The target is class B sortase.

Target sequence: MSTPDEPEYYLRRAFDKTSSQSRTPFVGAGSTIDSDLFIVYGHNMKNNTMFGTLDDYASKAFWEETPPLLFTTTTEYREYEIFAALKTRILYQDEPGYRWYYQAGDLTEKAFNELVSYLSENALYDTGITPSYGEQITILSTCSYQEDNGRFLIAARRIHTDTE

Starting binder sequence: RRLLPLSRDSNGRLHLFYFDEDDSVEEFVARLPPVPGAEEVTLDILPPGSGGPNNVVENEFRDDDGDEITREIIFIFRNDDGELVIIRIRIR

All structures described here, like every gain, loss or tie in binding, are computed rather than measured.

## Candidate 1: Leu4Phe/Tyr18Gln/Pro34Arg

If the starting binder is edited by Leu4Phe/Tyr18Gln/Pro34Arg, it is predicted to bind more strongly. In a binder loop, Phe4 keeps leucine's contacts with target Pro25 and Val27, and trades target Phe26, Val40 and Phe71 for Ile33. On the binder's second strand, Gln18 gives up target Ile33 but retains the backbone hydrogen bond to target Thr72.

In the binder's helix, Arg34 reaches target Glu164, whereas proline had no steady partner. Any of the three substitutions could explain the gain, and all are carried forward.

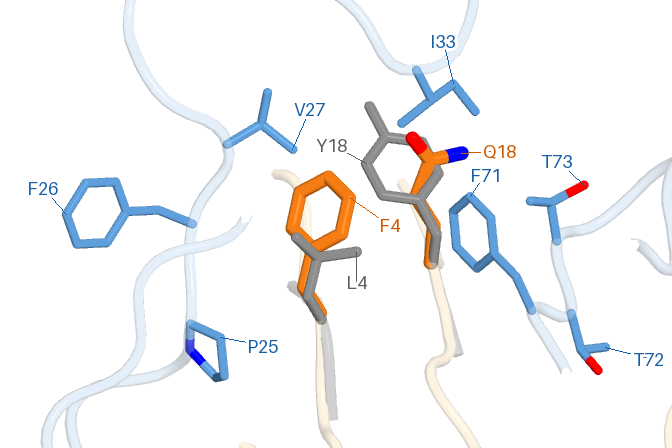
Tyr18Gln and Leu4Phe near target Pro25, Val27, Ile33 and Phe71, with old side chains gray, new ones orange and target residues blue. Each close-up shows one of several predicted models, with close polar atoms joined by dashes; a bond that most other predictions lack is treated as absent in the text.

## Candidate 2: Phe4Asp/Ser7Asn

With Phe4Asp/Ser7Asn, binding is expected to fall far below that of the best design so far. Binder Phe4 had rested against target Pro25, Val27 and Ile33, while Ser7, on the binder's first strand, only grazed target Met50.

The variant cannot be placed reliably on the target, so its contacts are unknown. The cost of burying a carboxylate in a nonpolar patch is a plausible cause, although Phe4Asp is not tested alone. Neither substitution is kept.

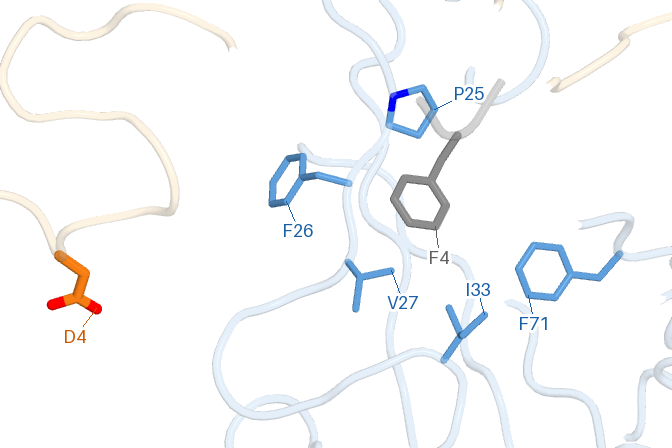
Phe4Asp, with the variant laid onto the earlier design's pose, near target Pro25, Val27 and Ile33.

## Candidate 3: Glu58Ile

Once Glu58Ile is introduced, the modelled binding becomes neither appreciably tighter nor weaker. On the binder's fourth strand, Glu58 lay against target Met50; isoleucine leaves that partner and only brushes target Lys17. Binder Arg31 also loses a hydrogen bond to the backbone of target Thr163. Neither contact appears decisive, and Glu58 stays.

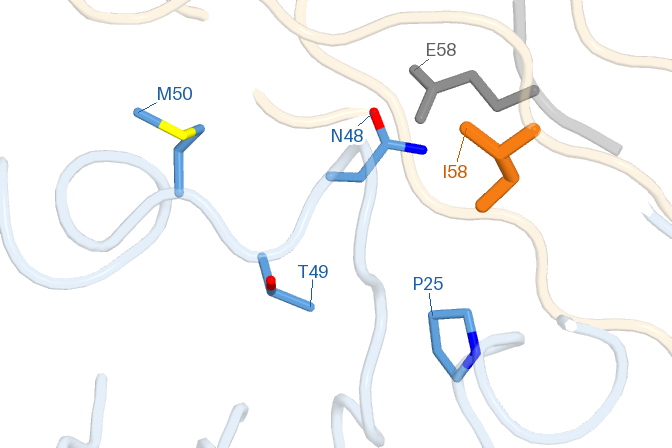
Glu58Ile with target Pro25, Asn48, Thr49 and Met50.

## Candidate 4: His15Phe/Arg34Leu

The binder bearing His15Phe/Arg34Leu is predicted to perform much like the best design so far. At position 15 on the binder's second strand, either ring rests on target Leu70. In the binder's helix, Leu34 loses arginine's contact with target Glu164 and just reaches target Tyr77.

Unless the two changes offset each other, both positions seem tolerant, which cautions against crediting Arg34 alone for the first candidate's gain. The pair is set aside.

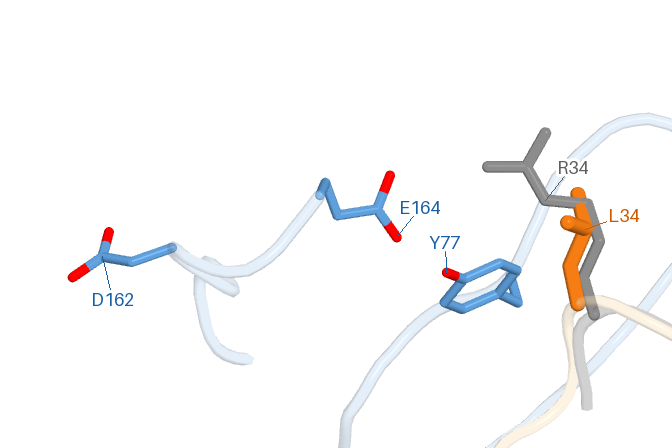
Arg34Leu beside target Tyr77, Asp162 and Glu164.

## Candidate 5: Leu32Thr

Introduced into the best design so far, Leu32Thr produces a loss in predicted binding. Leu32, in the binder's helix, had only marginal contact with target Thr72. Threonine has no steady partner, and neighboring binder Arg31 also loses its packing against target Thr72.

Threonine is smaller, branched near the backbone and less suited to helices, so the effect may be indirect, through the helix's shape or position. Leu32 is retained.

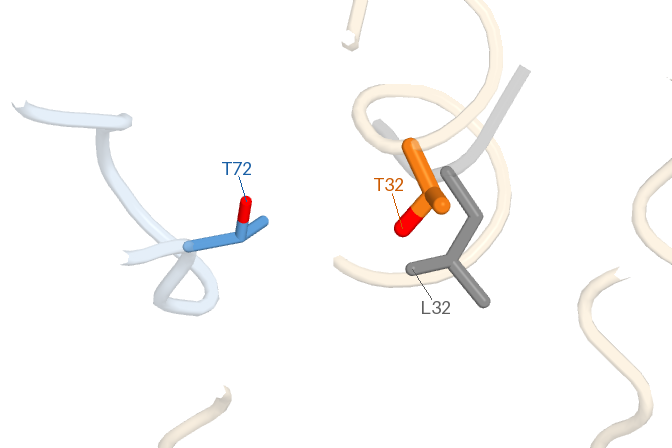
Leu32Thr next to target Thr72.

## Candidate 6: Arg13Met/Arg31Ala

If the binder is edited by Arg13Met/Arg31Ala, it is expected to bind less strongly. On the binder's second strand, Met13 preserves packing against target Pro67 and Leu70 but loses arginine's hydrogen bond to the backbone of target Pro68.

From the binder's helix, Arg31 had hydrogen-bonded to the target backbone at Thr74, Thr75 and Asp162 through Glu164; alanine merely skims target Thr73 and Thr74. Arginine's long reach and hydrogen-bond donors suit exposed loop carbonyls, so either loss could matter. Both arginines stay.

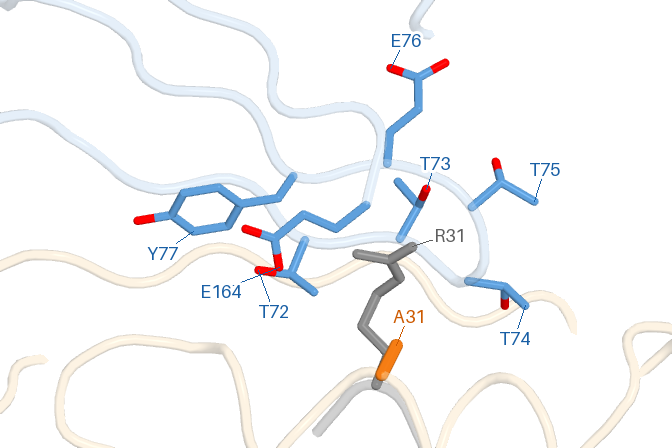
Arg31Ala with target Thr72 through Tyr77 and Glu164.

## Candidate 7: Asn55Ser

With Asn55Ser, binding is expected to increase relative to the best design so far. Asn55, on the binder's fourth strand, had no lasting target contact, and serine only grazes target Ala14. Elsewhere, binder Glu40 no longer sits near the like-charged target Asp5, while binder Ile86 loses contact with target Leu11.

A smaller side chain may let the sheet settle differently against the target helix, but the local contacts do not explain the gain. Ser55 is carried forward.

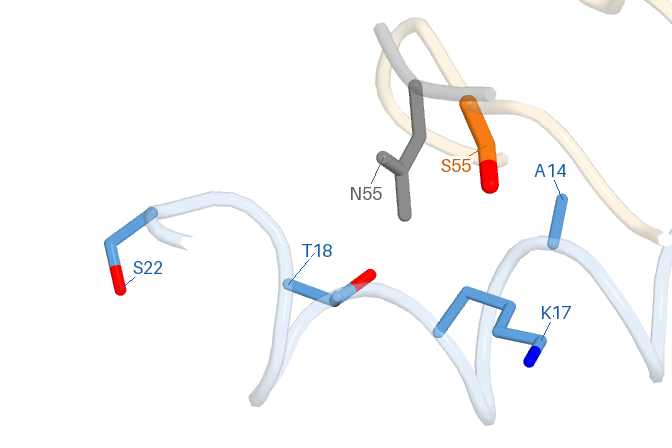
Asn55Ser near target Ala14, Lys17, Thr18 and Ser22.

## Candidate 8: Gln18Leu/Pro53Ser

Once Gln18Leu/Pro53Ser is introduced, the design becomes a weaker binder in the prediction. Binder Leu18 keeps the contact with target Phe71 and the backbone bond to Thr72, and adds packing against target Ile33 and Thr73. In a binder loop, Pro53 had rested on target Thr18, where serine makes only glancing contact.

Losing proline's packing and rigidity may outweigh what leucine adds, though the two effects cannot be separated. Both substitutions are dropped.

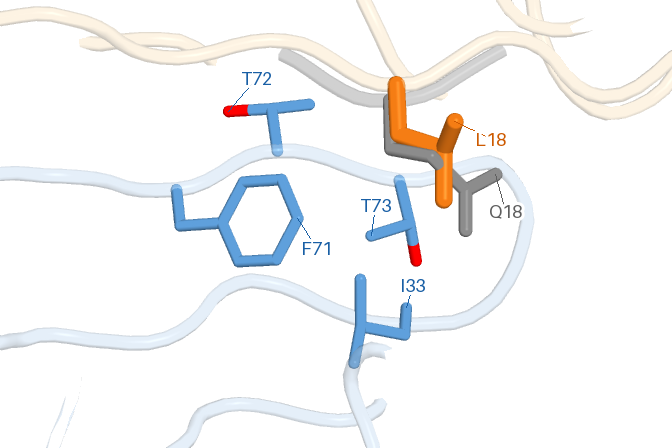
Gln18Leu with target Ile33, Phe71, Thr72 and Thr73.

## Candidate 9: Arg8Gln/Arg90Ile

The binder bearing Arg8Gln/Arg90Ile is predicted to outperform the best design so far. On the binder's first strand, Gln8 gives up a salt bridge to target Asp56 and touches that area only lightly. Position 90, on the binder's sixth strand, has no steady target contact before or after.

New contacts appear elsewhere: binder Phe4 meets target Phe71, while binder Arg34 hydrogen-bonds to target Tyr77 and binder Val35 packs against it. Exposed salt bridges often contribute little, so a small repositioning may more than repay this one's loss. Both substitutions are carried forward, their separate roles unknown.

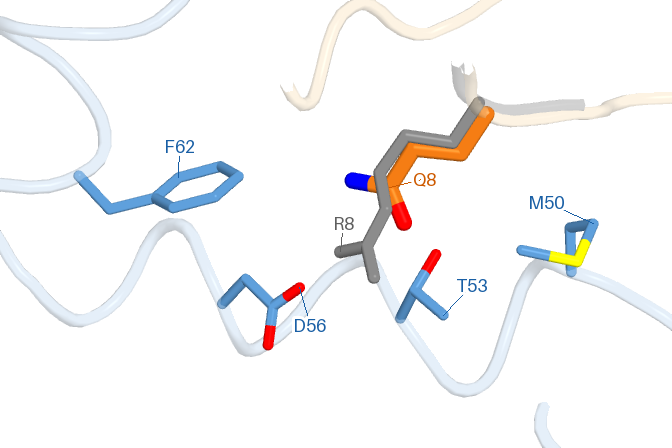
Arg8Gln among target Met50, Thr53, Asp56 and Phe62.

## Candidate 10: Glu60Arg

Introduced into the best design so far, Glu60Arg produces a loss in computed binding. This position on the binder's fourth strand is peripheral: glutamate brushes target Met50, and arginine brushes target Thr53. However, binder Phe4, Asn11 and Val35 lose their respective contacts with target Phe71, Pro67 and Tyr77. The charge reversal may shift how the whole binder sits, and Glu60 is kept.

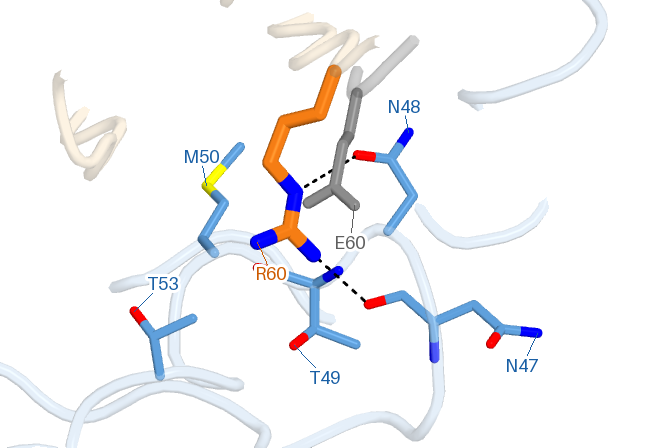
Glu60Arg near target Asn47 through Met50 and Thr53.

## Candidate 11: Val35Ala/Asp44Asn/Gly51Glu

If the binder is edited by Val35Ala/Asp44Asn/Gly51Glu, it is predicted to bind far less strongly. In a binder loop, Ala35 still meets target Tyr77 but no longer reaches Thr72, and binder Arg34 loses its hydrogen bond to that tyrosine. On the binder's third strand, Asn44 lies against target Pro7 as aspartate did. Binder Glu51 grazes target Leu11, replacing a loop glycine with no steady partner.

These modest changes do not fully explain so large a drop; lost glycine flexibility or altered charge may contribute. None is kept.

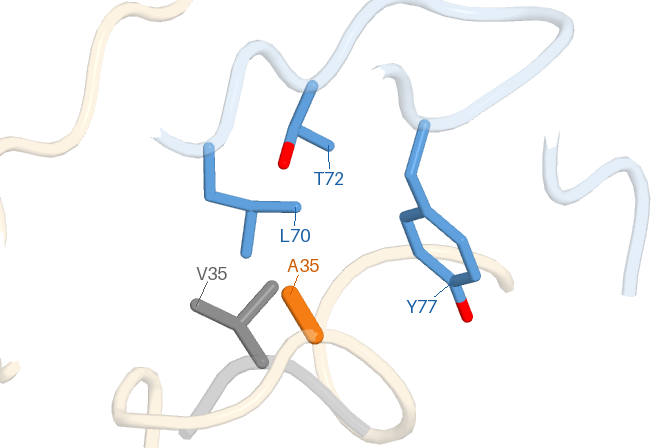
Val35Ala beside target Leu70, Thr72 and Tyr77.

## Candidate 12: Val57Glu/Glu60Arg

With Val57Glu/Glu60Arg, binding is expected to decrease sharply relative to the best design so far. Val57, on the binder's fourth strand, had packed against Ala14 and Lys17 of a target helix. Glutamate loses the alanine contact and forms salt bridges with target Arg13 and Lys17. Binder Arg60 again only brushes target Thr53.

Glu60Arg alone costs less, which implicates Val57Glu in the extra loss. The salt bridges probably fail to repay stripping water from a carboxylate and losing nonpolar packing. The pair is discarded.

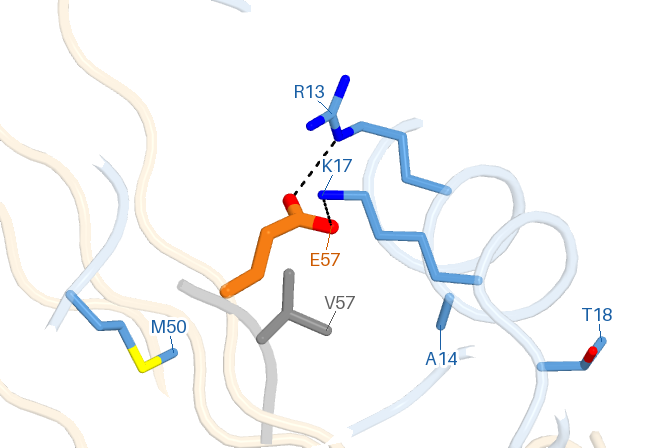
Val57Glu with target Arg13, Ala14, Lys17 and Met50.

## Candidate 13: Leu6Tyr/Glu72Thr

Once Leu6Tyr/Glu72Thr is introduced, the modelled binding becomes weaker. On the binder's first strand, Leu6 had nestled among target Met50, Phe51 and Leu140; the bulkier, more polar tyrosine loses the last of these. On the binder's fifth strand, threonine removes the salt bridge from Glu72 to target Arg13. A poorer hydrophobic fit, the missing charge pair or both could be responsible, and neither change is adopted.

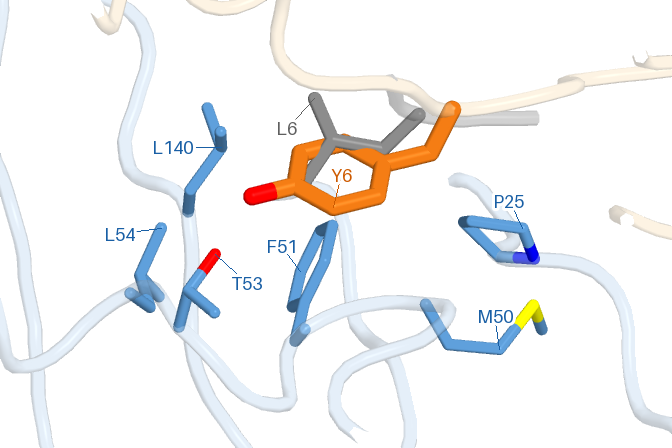
Leu6Tyr among target Met50, Phe51, Leu54 and Leu140.

## Candidate 14: Asp23Leu/Ser50Thr/Val57Glu

The binder bearing Asp23Leu/Ser50Thr/Val57Glu is predicted to underperform the best design so far by a wide margin. In the binder's loops, Leu23 loses aspartate's hydrogen bond to target Thr74, and Thr50 just reaches target Leu11, where serine had no steady contact.

Binder Glu57 again pairs with target Arg13 and Lys17, and a hydrogen bond to the backbone of target Ala14 replaces valine's packing there. Both candidates containing Val57Glu fare very poorly, suggesting a preference for a nonpolar side chain, though it is never tested alone. All three substitutions are dropped.

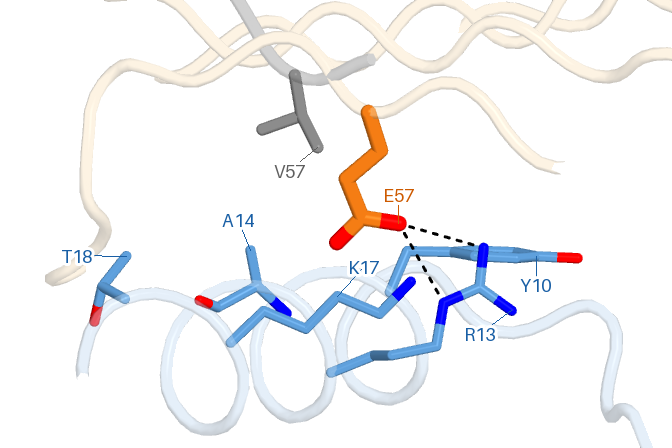
Val57Glu with target Tyr10, Arg13, Ala14 and Lys17.

## Candidate 15: Gly12Lys/Gln18Ser/Pro53His

Introduced into the best design so far, Gly12Lys/Gln18Ser/Pro53His produces a loss in predicted binding. On the binder's second strand, Lys12 turns glycine's faint contacts into packing against target Phe62 and Thr66, and adds a salt bridge to target Glu65. Binder Ser18 preserves the contacts with target Phe71 and Thr72, while binder His53 loosens proline's packing against target Phe15.

As in candidate 8, losing the proline may matter, but binder position 18 changes both times too. These substitutions are not kept.

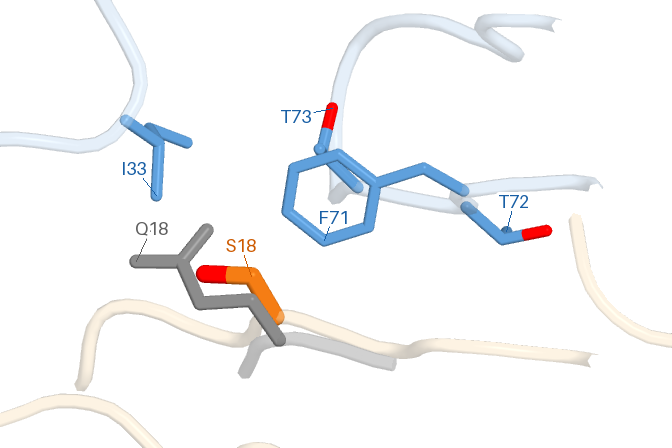
Gln18Ser with target Ile33, Phe71, Thr72 and Thr73.

## The resulting design

Candidate 9 is the overall best, with far stronger predicted binding than the start and a confidently modelled interface. It carries Leu4Phe/Arg8Gln/Tyr18Gln/Pro34Arg/Asn55Ser/Arg90Ile.

Final binder sequence: RRLFPLSQDSNGRLHLFQFDEDDSVEEFVARLPRVPGAEEVTLDILPPGSGGPNSVVENEFRDDDGDEITREIIFIFRNDDGELVIIRIIIR

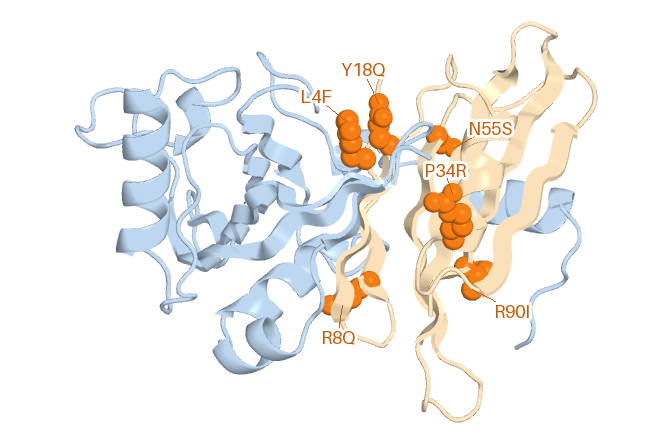
The whole final complex, with the target pale blue, the binder pale orange and side chains that differ from the start as orange spheres.

The predictions favor a binder strand whose residues 14, 16 and 18 pair with the target backbone at Leu70 and Thr72. Hydrophobic side chains support it: binder Leu14 against target Tyr57 and Leu69, binder Leu16 against target Val40 and Phe71, binder Phe4 in the patch around target Val27, and binder Leu6 by target Phe51.

On one flank, they favor a long hydrogen-bond donor, binder Arg31, reaching the target's loop backbones, with binder Leu32 beside it and Val35 against target Tyr77. Along the target helix, they favor compact binder residues: Pro53, Ser55 and the nonpolar Val57.

They disfavor threonine at binder position 32 and arginine at 60. On evidence from combined substitutions, they also argue against acidic residues at binder positions 4 and 57, tyrosine at 6, and replacing Pro53. Overall, the predictions favor preserving snug nonpolar packing over exchanging it for new salt bridges.